A nanobody against a YafQ family toxin

A tryptophan, the only one in the site, sits on a helix of the target, a YafQ family toxin of a type II toxin-antitoxin system from a Synergistaceae bacterium. The binder is a nanobody, numbered sequentially along its chain. All structures and binding outcomes here are computed predictions, and none comes from an experiment.

Target sequence: MRSVRQTRQTAAFKRDFKREIKRASRHILKERLWGVVAALTMGSPLDPSYRDHPLGGNWRGHRECHIAPDLLLLYYLSEDALTLVRLGSHAELFGL

Starting nanobody: QVQLQESGGGLVQAGGSLRLSCAASGRIPSSSFMGWFRQAPGKEREFVATIRLSSGSAYYTDSVKGRFTISRDNAKNTVYLQMNSLKPDDTAVYYCAAFSYNTDDGNFLLQYAYWGQGTQVTVSS

In silico complex, binder last:
Amino acid sequence: MRSVRQTRQTAAFKRDFKREIKRASRHILKERLWGVVAALTMGSPLDPSYRDHPLGGNWRGHRECHIAPDLLLLYYLSEDALTLVRLGSHAELFGL
Amino acid sequence: QVQLQESGGGLVQAGGSLRLSCAASGRIPSSSFMGWFRQAPGKEREFVATIRLSSGSAYYTDSVKGRFTISRDNAKNTVYLQMNSLKPDDTAVYYCAAFSYNTDDGNFLLQYAYWGQGTQVTVSS
């Protein structure tokens, strides 16, 4: 691989992001999300504070990490791309 | 249009140090990242270190943590890679890169990536 991975995003993620950026701490959200995107596209490990881990069940093949307390990023990582799938609280993403 | 020029490569004994520089010509937005990748003979290019120009936040691949330090001088449009405790396994061509993602409107697409020509680092035993 000669360059950073490409990024992709779902329509659901775009809606999630617009919702979250309106709430609060816009600079913190942007900074931490950019940090995660940069790390994942370059194959760098995430800081342990992100608590990154794989998902099972209906989300098999996907991963989640913690952007902030009760703010999760769901993503899928392939050899050549990072796909941003969802962003939100545990309740919003898993319907509890 | 941006051009990246690396310098500071060379031959050094194991345990030694080198400092790489990468000067950018032209405007690079402060939201961009600059960093270093390396390619050893017969291997794929691998990530080494990057720094976000606006915040100074740095990220490193595990094999160089504690030994390499990336830094920036935004006034000079330059980033540096201080490489200490060098090992023969660090031998590679080191490439500077500058890249950005568009984060407006929730579009996290790679907006641009520029690469330098590379500088050789050779670590002998």
């Amino acid at each position: 691989m000669r360059s950073v991975r490409q990024t992709r995003q779902t329509a659901a993620f775009k809606r999630d992001f617009k919702r979250e950026i309106k709430r609060a701490s816009r600079h913190i959200l942007k900074e931490r999300l950019w940090g995660v995107v940069a790390a994942l596209t370059m194959g760098s490990p995430l800081d342990p504070s992100y608590r990154d881990h794989p998902l099972g069940g209906n989300w098999r093949g996907h991963r989640e990490c913690h952007i902030a307390p009760d703010l999760l990023l769901l993503y899928y990582l392939s050899e050549d791309a990072l796909t941003l799938v969802r962003l939100g609280s545990h309740a919003e993403l898993f319907g509890l | 249009q941006v051009q990246l020029q690396e310098s500071g490569g060379g031959l050094v004994q194991a345990g030694g140090s080198l400092r790489l520089s990468c000067a950018a010509s032209g405007r690079i937005p402060s939201s961009s990242f600059m960093g270093w990748f390396r390619q050893a003979p017969g291997k794929e290019r691998e990530f080494v270190a990057t720094i976000r120009l606006s915040s100074g936040s740095a990220y490193y691949t595990d094999s160089v943590k504690g030994r390499f330090t990336i830094s920036r001088d935004n006034a000079k449009n330059t980033v540096y890679l201080q490489m200490n405790s060098l090992k023969p396994d660090d031998t590679a061509v080191y490439y500077c890169a500058a890249f950005s993602y568009n984060t407006d409107d929730g579009n996290f697409l790679l907006q641009y990536a520029y690469w330098g020509q590379g500088t050789q680092v050779t670590v002998s035993s």

The tryptophan is target W34, and F13, F17, L33, V37 and L84 form a hydrophobic patch with it. The nanobody starts with CDR3 on this patch, CDR2 near target E31, and its framework against target M42 and the N-terminus. Each step mutates the working design, the best so far, and is compared with it.

Step 1. Three mutations come together: F to Y at position 33 in CDR1, and F to S at position 108 and L to I at position 109 in CDR3. The predicted effect is strongly positive. Binder F108 originally fills the hydrophobic patch, while L109 offers a backbone hydrogen bond to target T7. The pose now shifts: I109 lies against target Q9, F13, F17, L33 and W34, its backbone bonding to Q9, and S108 rests on target K14. Binder Y33 adds target M42 to its contact with A38. The branched isoleucine may suit the patch better, but no mutation can be credited alone. All three enter the working design.

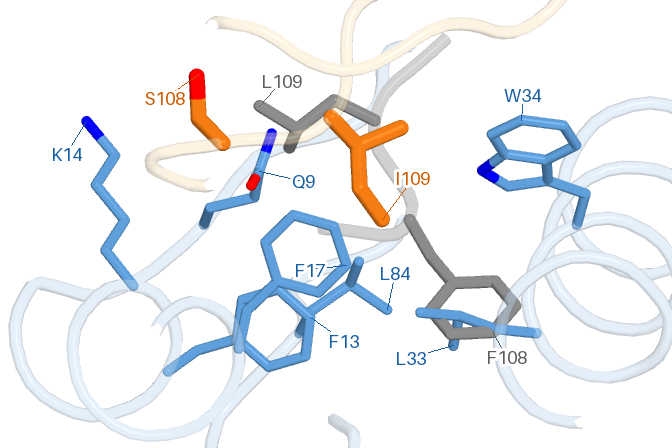
F to S at position 108 and L to I at position 109, with the old binder overlaid on the new pose, old side chains gray, new ones orange, and target residues including F13, F17 and W34 blue. Each close-up shows one of several predicted models, with close polar atoms joined by dashes; the text follows the consensus of the predictions, so the two can differ.

Step 2. CDR3 receives Y to V at position 101, T to W at position 103 and Q to H at position 111, with a strongly negative predicted effect. In the working design, Y101 covers target W34, V37 and A38, T103 meets target F17, and Q111 hydrogen-bonds to target T7. The variant cannot be placed reliably. A lost ring, added bulk or an altered polar group could each be responsible, and all are dropped.

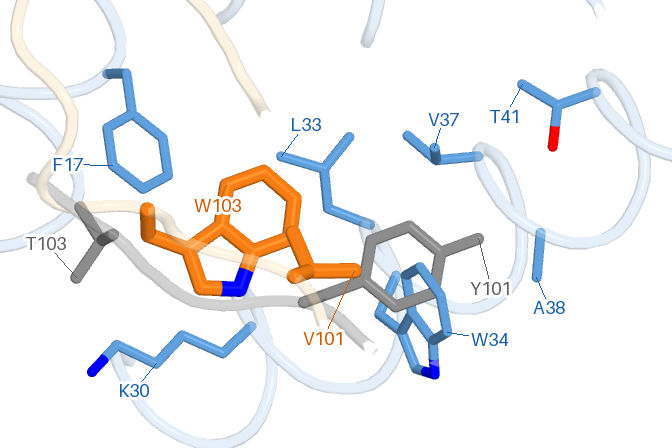
Y to V at position 101 and T to W at position 103, near target F17, W34 and V37.

Step 3. The single mutation is Y to T at position 101. Its predicted effect is large and negative, and the model settles on no dependable pose. Threonine is short and partly polar, so it probably cannot cover target W34, V37 and A38 as the ring does. Y101 stays.

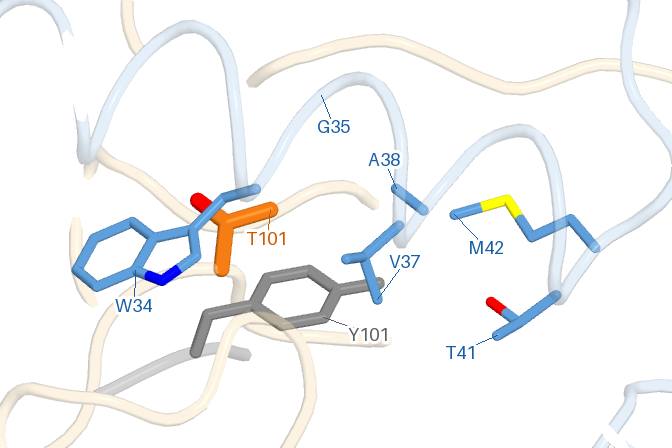
Y to T at position 101, overlaid on the earlier pose beside target W34, V37 and A38.

Step 4. This step combines Y to F at position 33, Y to I at position 101 and G to S at position 106. The predicted effect is strongly negative, and the binding geometry becomes uncertain. Binder Y33 had touched target A38 and M42, while G106 in CDR3 had only grazed target F17, K18 and I21. Losing the ring at 101 is a plausible cause, though the other mutations may contribute. None is kept.

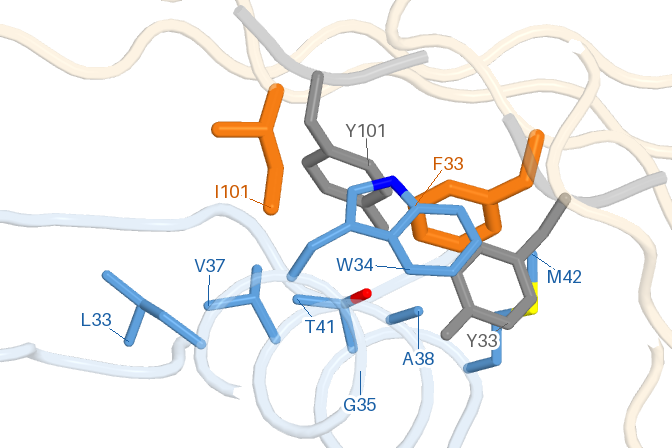
Y to F at position 33 and Y to I at position 101, near target W34, A38 and M42.

Step 5. With F to W at position 99, N to R at position 102 and I to A at position 109, all in CDR3, the predicted effect is sharply negative. No trustworthy pose emerges. Before, F99 lay against target V4 and M42, N102 brushed target W34, and I109 filled the patch. Alanine would leave much of that space empty, but the three effects cannot be separated. The working design stands.

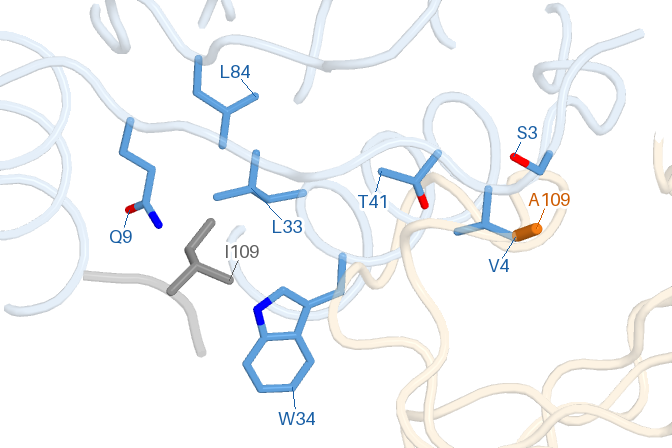
I to A at position 109, overlaid on the earlier pose near target Q9, L33 and W34.

Step 6. N to G at position 102, made alone, has a strongly negative predicted effect. Either residue makes only marginal contact with target W34. Binder S108 leaves target K14, while binder F47 gains target P45 and binder Y101 gains a hydrogen bond to target T41. These contacts do not explain the loss; glycine may make the loop too flexible. N102 is retained.

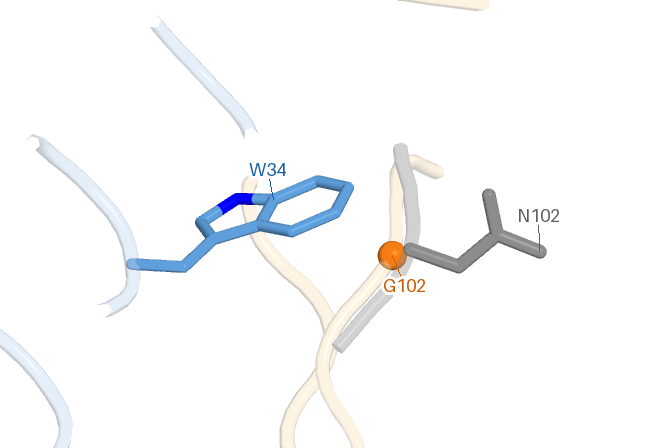
N to G at position 102, beside target W34.

Step 7. The mutation is Y to F at position 101, and the predicted effect is clearly positive. Phenylalanine covers the same target residues, W34, V37 and A38. Elsewhere, hydrogen bonds appear from binder Y59 to target D47 and from binder Q111 to target T41. This nonpolar surface seems to need the ring but not the hydroxyl, whose removal may let neighbors settle. F101 joins the working design.

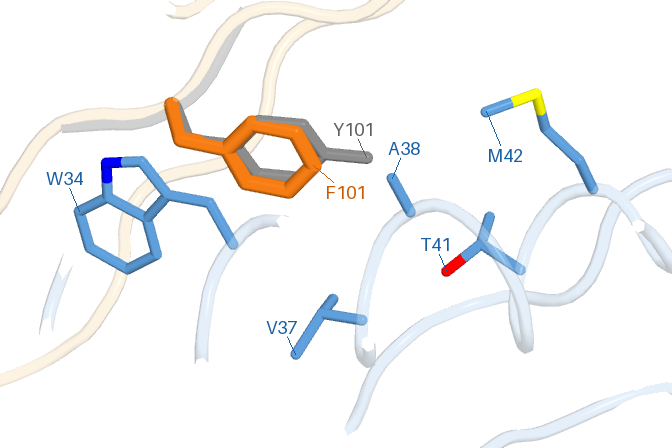
Y to F at position 101, with target W34, V37, A38 and T41.

Step 8. In CDR2, R to S at position 52 gives a large negative predicted effect. Arginine lies along target E31 and hydrogen-bonds to its backbone, whereas serine holds no lasting contact. The bonds from binder E44 to the backbone of target R2 and from binder Q111 to target T41 also disappear. A long, positive side chain probably anchors this acidic edge, and R52 remains.

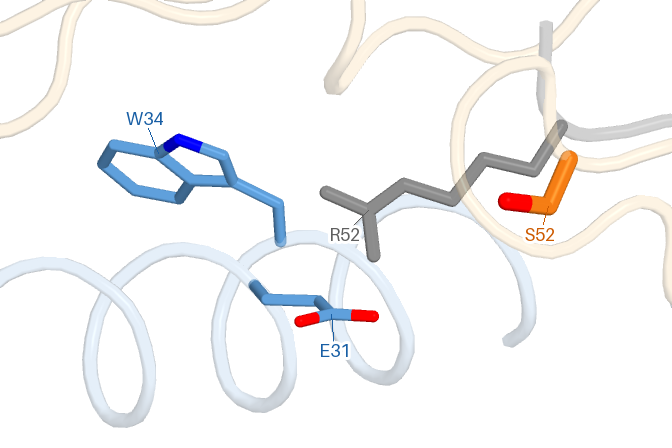
R to S at position 52, near target E31 and W34.

Step 9. Also in CDR2 comes Y to H at position 59. Here the predicted effect is plainly negative. Tyrosine rests against target D47 and hydrogen-bonds to it, while histidine only skims target S44, P45 and D47. The shorter side chain apparently fails to reach the carboxylate, so Y59 is kept.

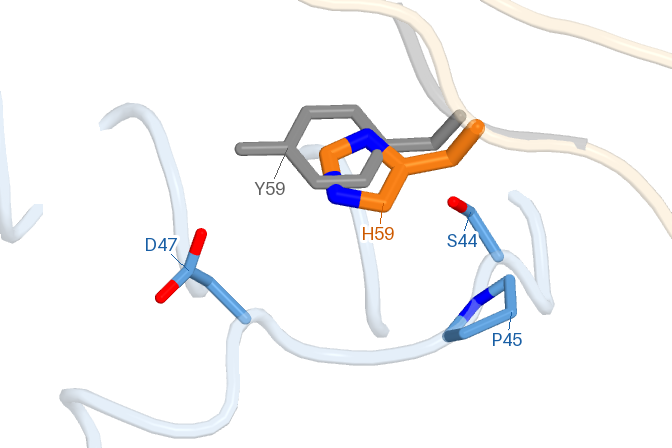
Y to H at position 59, facing target S44, P45 and D47.

Step 10. For I to W at position 109, the predicted effect is strongly negative. Isoleucine nestles among target F13, F17, L33 and W34, but the tryptophan variant has no reliable placement. A rigid double ring is probably too large for that space in this pose. The mutation is discarded.

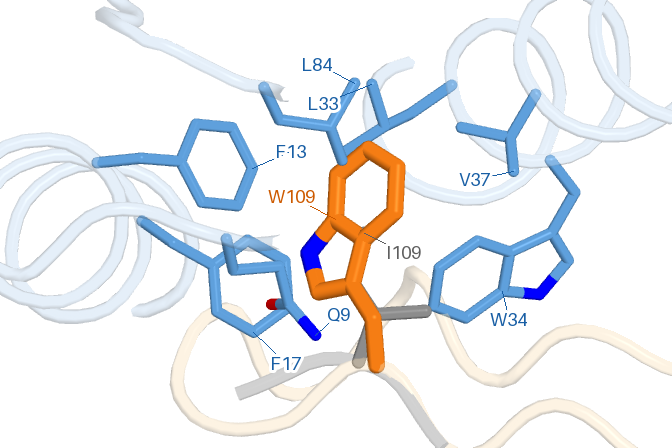
I to W at position 109, overlaid on the earlier pose among target F13, F17, L33 and W34.

Step 11. G to Y at position 106 produces a strongly negative predicted effect, with the pose left unresolved. Glycine hardly contacts target F17, K18 and I21, so lost packing is an unlikely explanation. The loop may need glycine's backbone freedom, or may lack room for a ring. G106 stays.

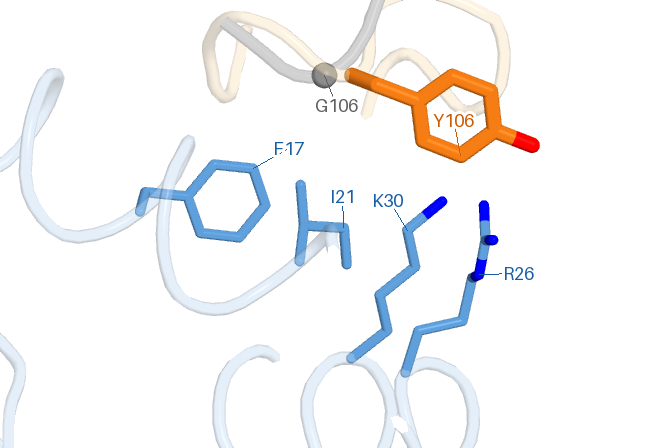
G to Y at position 106, near target F17, I21 and K30.

Step 12. The mutation is I to S at position 109, and its predicted effect is heavily negative. The model again finds no convincing pose. Serine could still bond to target Q9 through its backbone, but would put a small polar group in the hydrophobic patch. With step 10, this suggests that both size and nonpolar character matter. I109 is retained.

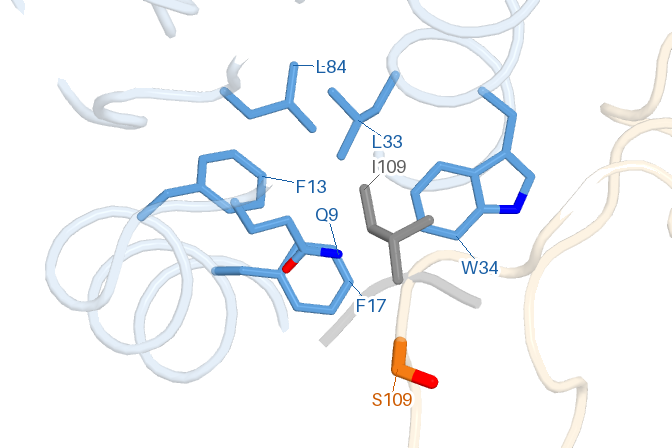
I to S at position 109, with target Q9, F13, F17 and W34.

Step 13. A strongly negative predicted effect follows N to T at position 107 in CDR3. Asparagine only lightly touches target K14, F17 and K18, yet the variant cannot be positioned with confidence. The contacts offer no explanation; asparagine may support a turn that branched threonine disfavors. The working design is unchanged.

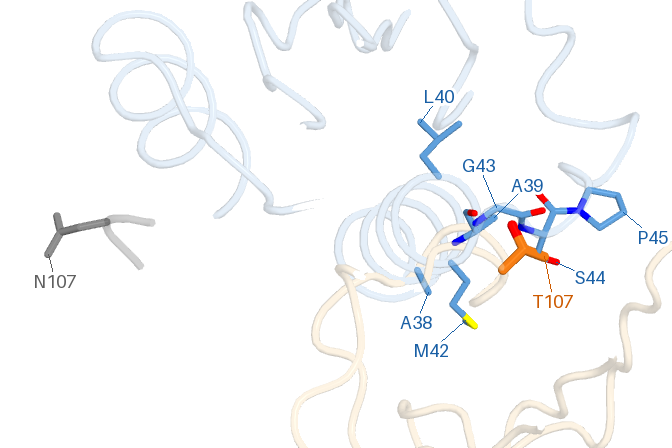
N to T at position 107, overlaid on the earlier pose, with target A38, M42 and P45 drawn.

Step 14. F to M at position 99 has a predicted effect that is large and negative. Phenylalanine presses against target V4 and M42, and with methionine the pose becomes doubtful. Both are hydrophobic, so the flat, rigid shape of the phenyl ring may be what counts. F99 remains.

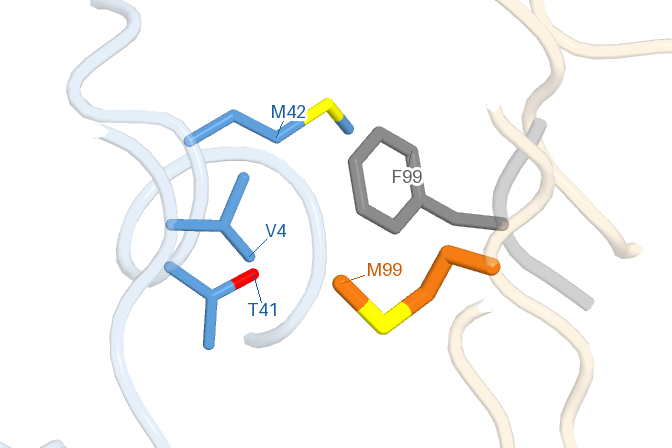
F to M at position 99, beside target V4, T41 and M42.

Step 15. The mutations are F to I at position 99, S to F at position 108 and I to L at position 109. Their predicted effect is strongly negative, with no credible pose. The last two restore starting residues, replacing those that contact target K14 and the patch, while the first removes the ring from target V4 and M42. Either change could account for the loss, and none is carried forward.

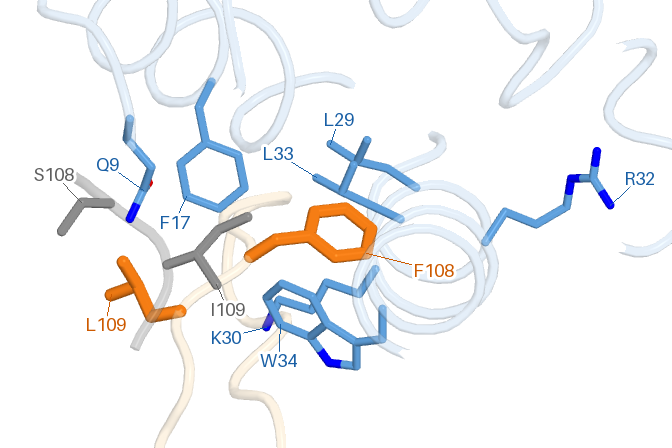
S to F at position 108 and I to L at position 109, overlaid on the earlier pose near target F17, L33 and W34.

Step 16. F to W at position 99 is made alone, and the predicted effect is markedly negative. Tryptophan keeps target M42 but loses V4. Binder Y33 parts from target G35 and M42, and binder E44 from target M1, although binder S31 gains target W34. The larger ring seems to displace its neighbors, so F99 is kept.

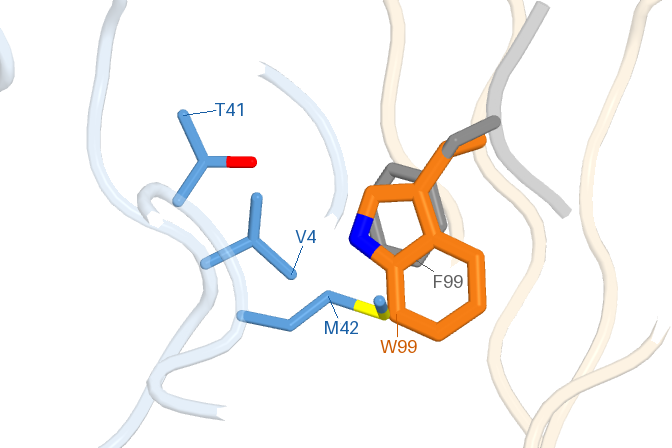
F to W at position 99, with target V4, T41 and M42.

Step 17. With N to K at position 107, the predicted effect is strongly negative and the pose indeterminate. Lysine could be repelled by target K14 and K18, which asparagine brushes. Neutral threonine also fares badly, however, so a role for asparagine in loop shape fits both results better. N107 stays.

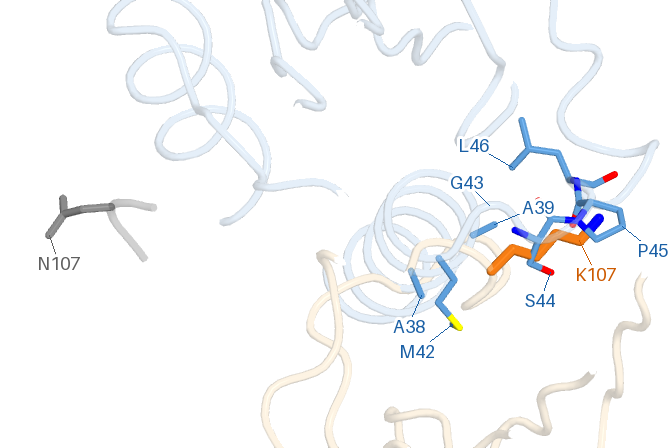
N to K at position 107, overlaid on the earlier pose, with target A38, M42 and S44 drawn.

The best design overall comes from step 7 and carries Y33, F101, S108 and I109. Its modelled interface is confident, and its predicted effect relative to the start is strongly positive.

Final nanobody: QVQLQESGGGLVQAGGSLRLSCAASGRIPSSSYMGWFRQAPGKEREFVATIRLSSGSAYYTDSVKGRFTISRDNAKNTVYLQMNSLKPDDTAVYYCAAFSFNTDDGNSILQYAYWGQGTQVTVSS

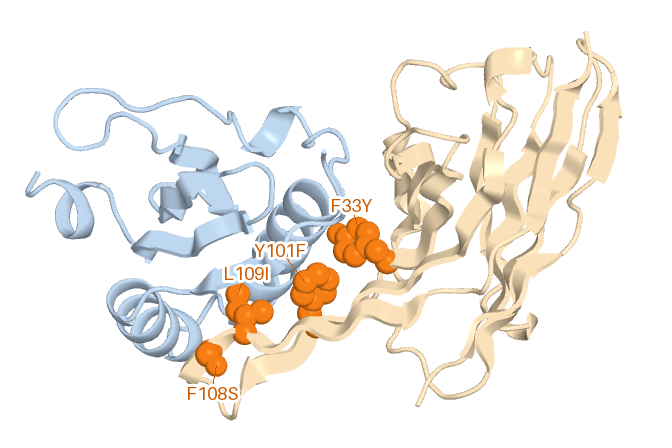
The whole final complex, with the target pale blue, the binder pale orange and side chains that differ from the start as orange spheres.

For this target, the predictions favor closely fitted hydrophobic contacts. Binder position 109 suits a medium-sized nonpolar residue, isoleucine, in the patch formed by target F13, F17, L33 and W34, with serine beside it at 108. Position 101 favors a phenyl ring over target W34, V37 and A38. Position 99 favors phenylalanine against target V4 and M42, with binder Y33, F37, F47 and T50 also surrounding M42.

At the edges, the predictions favor side chains long enough to make hydrogen bonds: binder R52 to the backbone of target E31, and binder Y59 to target D47. They disfavor shortening these, removing the ring at 101, putting methionine or tryptophan at 99, and putting serine or tryptophan at 109. They also favor leaving binder N102, G106 and N107 alone, since these residues make little contact but may hold CDR3 in shape.